Client: This site on a serine hydrolase from Alphaproteobacteria mixes arginines, aromatic rings and glycines that leave backbone exposed. How does a minibinder satisfy charged, greasy and polar surfaces at once?

The target is: MKKFLPAVLCLTLLFSDAPPPASAQATTPAEAPRPQPSLSGIVQQAEALDPLETLIIARDGEILVEQGFRGRSTVEPTNIKSASKSIISALVGIAVGKGLLEGPDQEIAPLLRDKLPEDADARIHDITIGNLLSMQAGLARTSGANYGRWVSSRDWVRAALAQPFAGEPGGGMLYSTGNSHLLSAILTRASGRSTLELAREWLAPLEDFAIADWMRDPQGIYFGGNQMAMSARSMLAFGELYRNGGRVGDRQVIPQEWIEASWQPRTRSIFHDDLYGYGWFLAEMLGHRVNYAWGYGGQMIYVVPSLDLTVVMTSVQGHPSARSGHRDKLHDLMRNIVTVVKAEEA

The starting binder is: DLVDSFVEMFNEDEEFLDEEKLEKFKKKALKEFSKMDIEEFEKALFKMMEKIEKYMKKNGYDDEDLDYFLVNLVAPIYVHKYRYDTENYE

Consultant: It lays helices 3 and 4 and an early loop across them. Every structure and outcome here is computed, so each effect is plausible but untested.

Client: The first candidate changes P to K at position 76 and E to A at position 90.

Consultant: It is predicted to bind worse, so the start remains the running best. Lysine keeps proline's contact with target M215, but the binder shifts and its A75 loses target W156. Position 90 makes no steady contact, which suggests the lysine suits this nonpolar patch poorly.

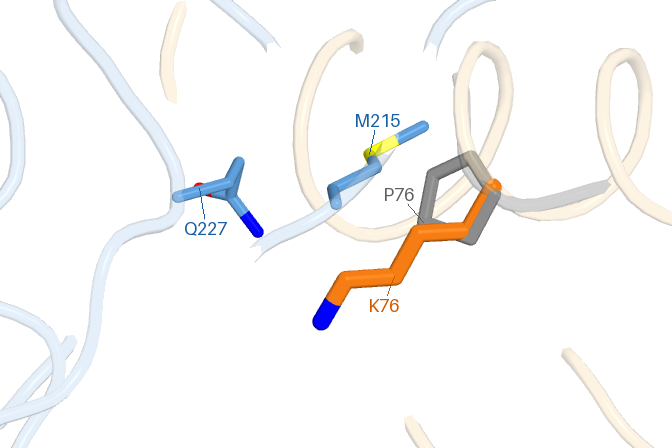
P to K at position 76 near target M215 and Q227, old binder overlaid on the new pose, with the old side chain gray, the new orange and target residues blue. These views use one predicted model apiece and draw its polar contacts as dashes; the text counts only contacts that most of the models share.

Client: What about E to D at position 15 and I to L at position 38?

Consultant: Predicted affinity is higher, making this the running best. Loop position 15 gives up a faint contact, leucine rests against target R154 as isoleucine did, and binder E64 gains target W294. These contacts don't reveal which edit helps.

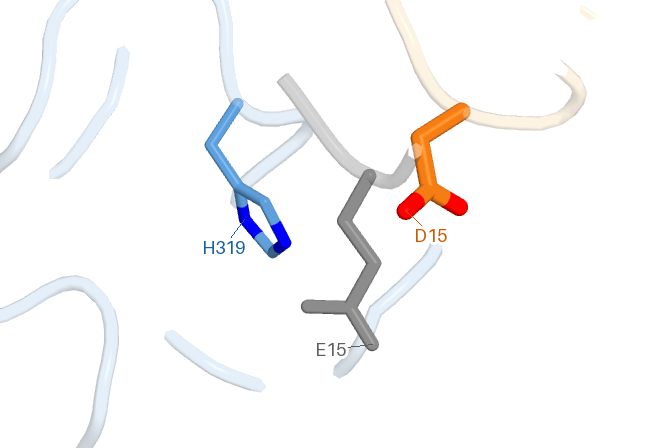
E to D at position 15, with target H319.

Client: And L to F at position 17, with L back to I at position 38?

Consultant: That ranks lower and is dropped. Phenylalanine makes fuller contact with target G318, but isoleucine only grazes target R154, and binder E64 loses target W294. Leucine may fit position 38 better, though neither comparison isolates it.

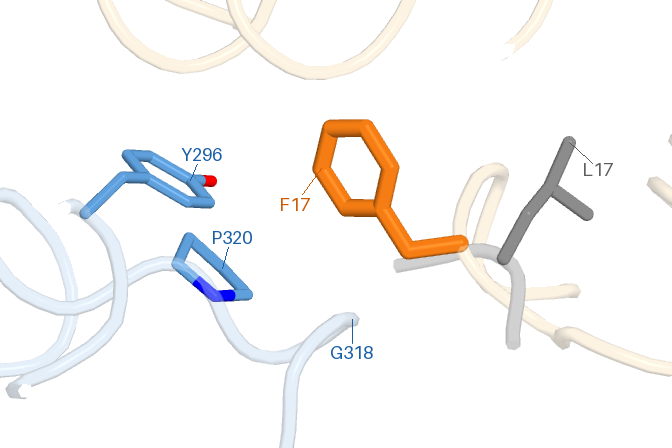
L to F at position 17, with target Y296, G318 and P320.

Client: Suppose we change E to V at position 53 and Y to H at position 68?

Consultant: Predicted binding is stronger, and both edits join the running best. Valine settles against target A145, a nonpolar partner that glutamate hardly reached. In helix 4, histidine keeps tyrosine's contact with target Y296, adds a hydrogen bond to target K81, and trades a backbone bond at target G318 for one at Q317. Either edit could be responsible.

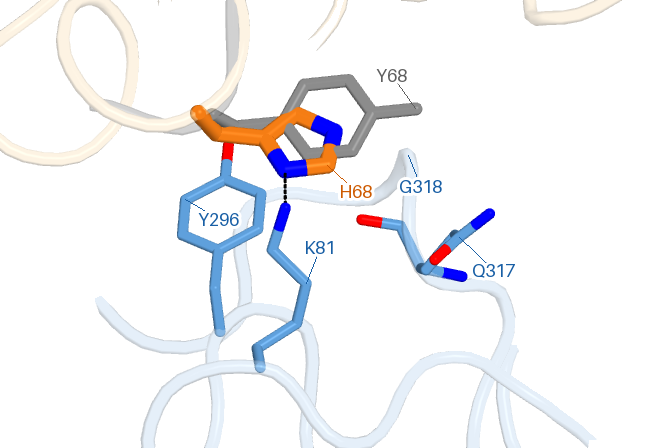
Y to H at position 68, with target K81, Y296, Q317 and G318.

Client: How about Y to L at position 61 and P to N at position 76?

Consultant: It ranks far lower and is discarded. The tyrosine lay against target R323 and the proline against target M215. The candidate cannot be placed reliably, so its contacts offer no explanation.

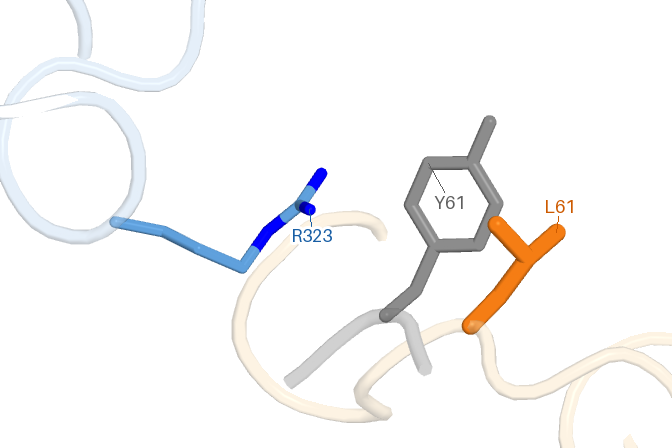
Y to L at position 61 near target R323, overlaid on the earlier design's pose.

Client: Then L to Q at position 70 and V to G at position 71?

Consultant: This pair is predicted to bind better and becomes the running best. Leucine merely touched target G148, whereas glutamine's amide hydrogen-bonds to the backbone of target G144 and G148. Glycine gives up most of valine's contact with target Y147, F223 and Q227, perhaps letting helix 4 reseat. In the loop, binder D15 gains a salt bridge to target R323, and binder L17 a backbone bond to target G318.

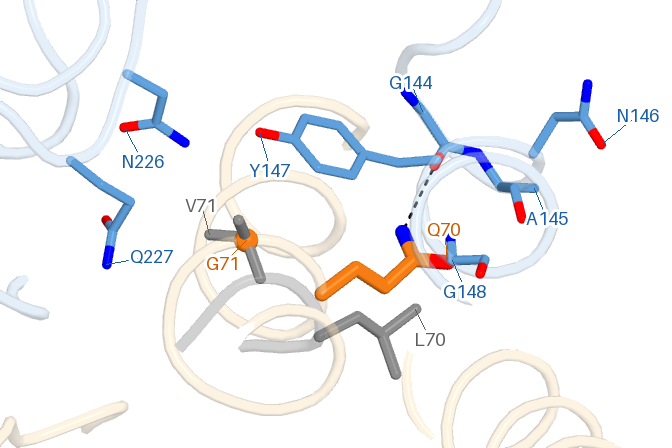
L to Q at position 70 and V to G at position 71, with target G144, Y147, G148 and Q227.

Client: What of F to N at position 16 and F to H at position 46?

Consultant: Predicted affinity is about the same, so neither is kept. Asparagine loosens the ring's contact with target H319 and P320, while histidine stays against target R149 and adds hydrogen bonds to target S152. Loss and gain may cancel.

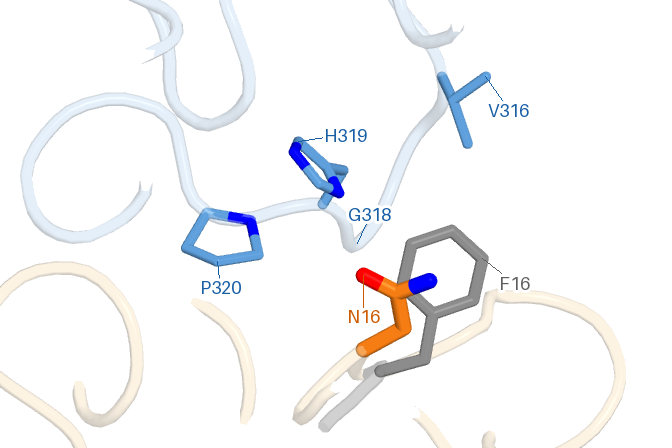
F to N at position 16, with target G318, H319 and P320.

Client: Next is L to Q at position 45 and G to I at position 71.

Consultant: Predicted binding is far weaker, and the running best stands. Glutamine bonds to target S152, which leucine only brushed, and isoleucine reaches target Y147, V151, F223 and Q227. Yet binder L17 loses its backbone bond. Bulk at 71 may prop the binder away, or glutamine may disturb helix 3.

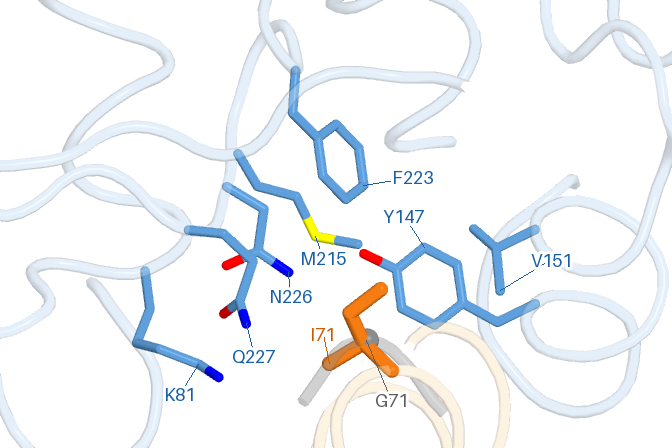
G to I at position 71, with target Y147, V151, F223 and Q227.

Client: And E to P at position 14 with V to I at position 74?

Consultant: The ranking hardly moves, so both are left out. Proline skims target R323, where glutamate had no steady partner. Isoleucine, though larger, makes looser contact with target V151 than valine did.

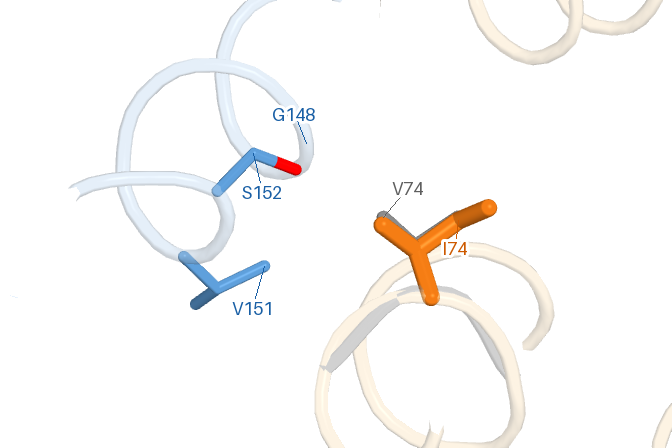
V to I at position 74, with target G148, V151 and S152.

Client: What happens with L to M at position 17 and D to N at position 18?

Consultant: Predicted binding is essentially unchanged, and neither is adopted. Position 17 loses its backbone bond to target G318, position 18 its slight contact there, and binder D15 its salt bridge. These loop contacts appear dispensable.

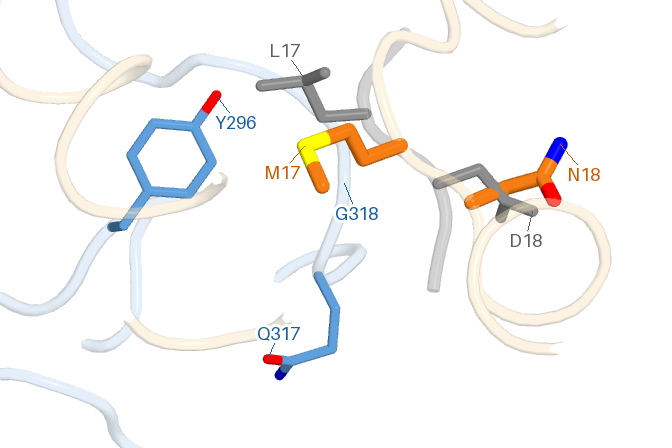
L to M at position 17 and D to N at position 18, with target Q317 and G318.

Client: How do D to F at position 67 and H to N at position 68 fare?

Consultant: They rank far lower and are set aside. Aspartate bonded to target G144's backbone and histidine to target K81. No trustworthy pose emerges, but phenylalanine cannot make the first bond, and asparagine may be too short for the second.

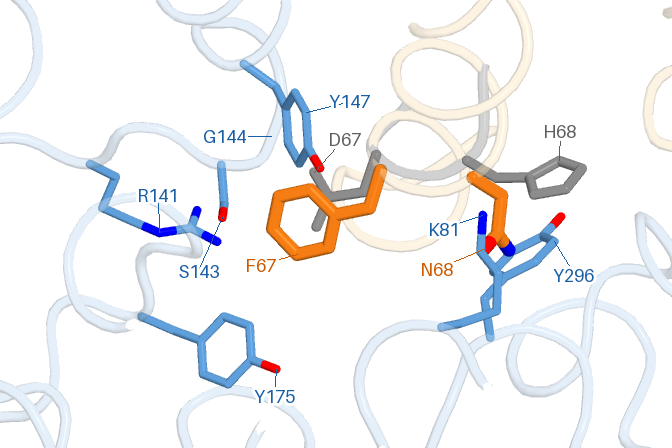
D to F at position 67 and H to N at position 68 near target K81, G144 and Y296, overlaid on the earlier design's pose.

Client: Consider E to D at position 50 and Y to V at position 78.

Consultant: Predicted affinity is lower, so we keep the running best. Aspartate preserves the salt bridge to target R149. Tyrosine spanned target S152, S153, R154 and P218, while valine reaches only V151 and S152, making the missing ring the likelier cause.

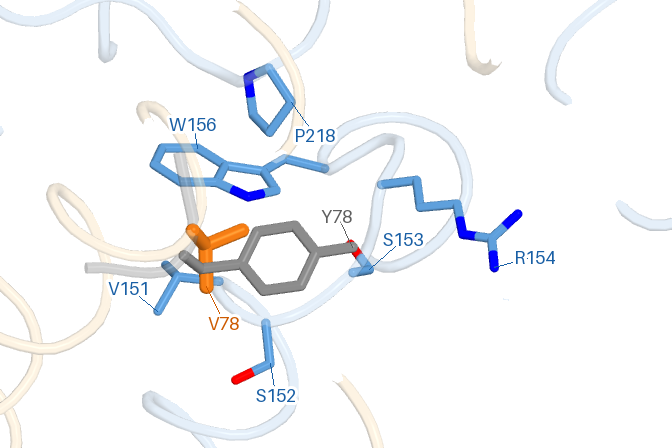
Y to V at position 78, with target V151, S152, R154 and P218.

Client: What about E to S at position 64 and L to A at position 66?

Consultant: This candidate is predicted to bind worse and goes no further. Serine keeps target Y296 but loses W294, and alanine leaves target G144 and A145. The binder shifts and its Q70 loses both backbone bonds, suggesting that the longer side chains help seat helix 4.

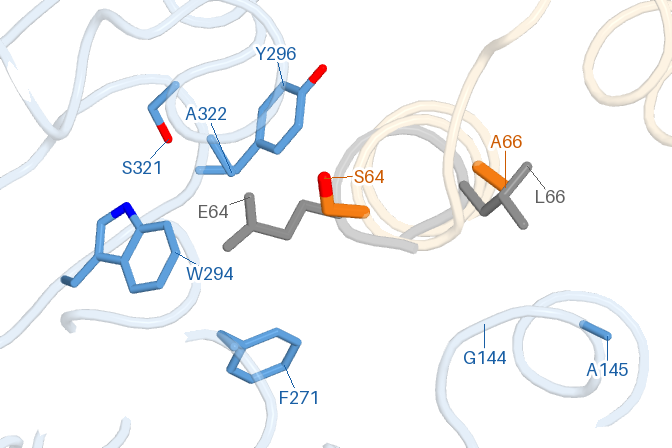
E to S at position 64 and L to A at position 66, with target G144, A145, W294 and Y296.

Client: And G to W at position 60 with Q to V at position 70?

Consultant: Predicted affinity is much lower, so both are dropped. Tryptophan, like glycine, scarcely meets target R323. Valine has no amide for the backbone of target G144 and G148 and loses steady contact altogether. That probably matters, though replacing a loop glycine could also hurt.

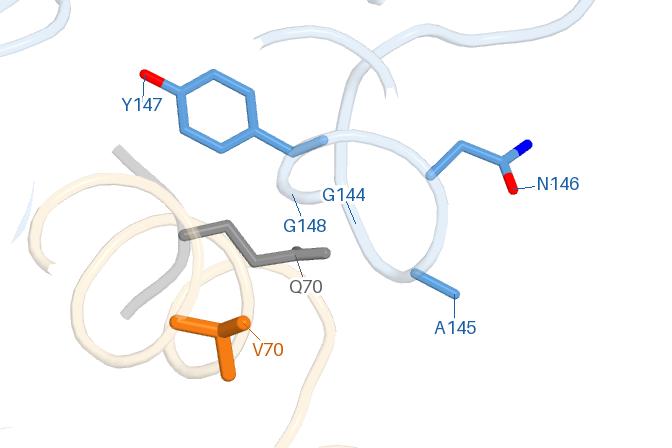
Q to V at position 70, with target G144, Y147 and G148.

Client: Now L to I at position 66 and Y to Q at position 82?

Consultant: They are predicted to bind far worse and are not kept. Isoleucine loses target A145 and only grazes G144, perhaps because it branches nearer the backbone than leucine. Glutamine retains tyrosine's partners, target R154 and P218, and adds a backbone bond, but lacks the broad ring. Either could account for the drop.

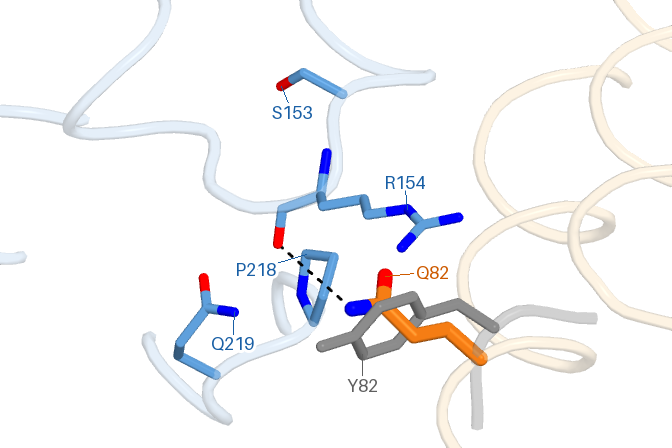
Y to Q at position 82, with target R154 and P218.

Client: How about D to H at position 15 and G to S at position 60?

Consultant: It ranks about level, leaving the running best in place. Position 15 swaps its salt bridge with target R323 for a backbone hydrogen bond, and serine stays as peripheral as glycine. Charge at 15 seems optional.

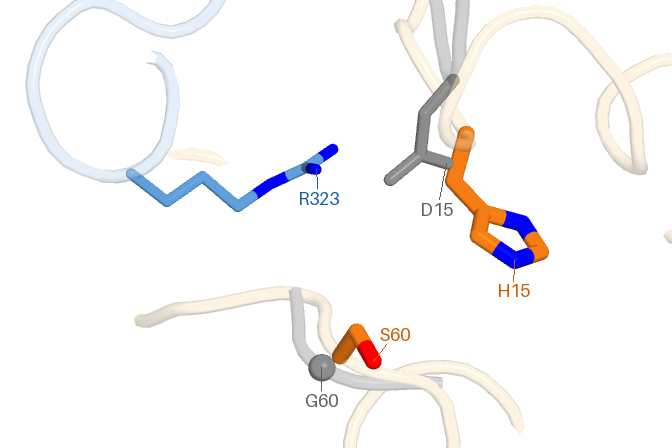
D to H at position 15 and G to S at position 60, with target R323.

Client: And D to E at position 65 with R to H at position 83?

Consultant: Predicted affinity is similar, so neither is carried forward. Glutamate keeps the salt bridge to target R323 but loses the hydrogen bond to target Y296. Histidine removes a positive charge near target R216 and bonds to target P218's backbone. The changes may offset each other.

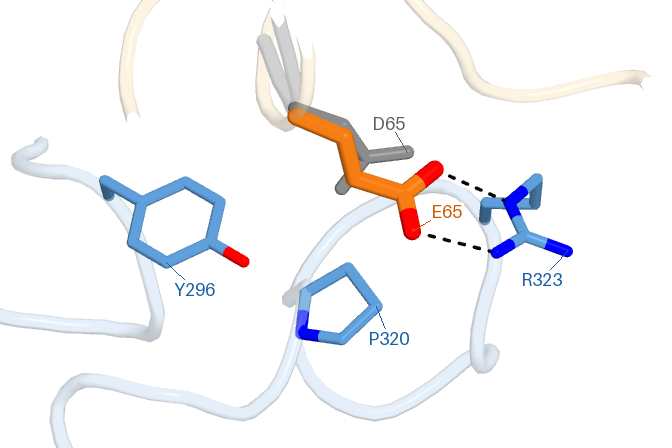
D to E at position 65, with target Y296, P320 and R323.

Client: Which design is best overall?

Consultant: The one carrying D15, L38, V53, H68, Q70 and G71, which is predicted to bind far better than the start.

Its sequence is: DLVDSFVEMFNEDEDFLDEEKLEKFKKKALKEFSKMDLEEFEKALFKMMEKIVKYMKKNGYDDEDLDHFQGNLVAPIYVHKYRYDTENYE

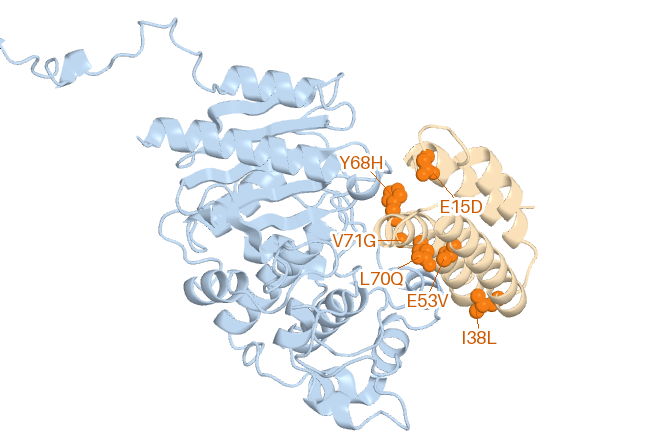
The final complex, target pale blue and binder pale orange, with side chains that differ from the start as orange spheres.

Client: So what does this target want from a binder?

Consultant: Edits came in pairs, so individual preferences are inferred, but the predictions favor an interface carried by helix 4. They favor polar D67 and Q70 against the backbone around target G144 and G148, H68 at target K81, and a tiny residue at 71. Binder V53 and L66 suit target A145, E64 reaches target W294, P76 meets target M215, and aromatic Y78 and Y82 cover target R154 and P218. Acids at binder positions 42, 50 and 65 pair with target arginines, while the loop around 15 is more forgiving. The predictions argue against nonpolar replacements at 67 or 70, bulk at 71, polar residues at 76, and trimming 64, 66, 78 or 82.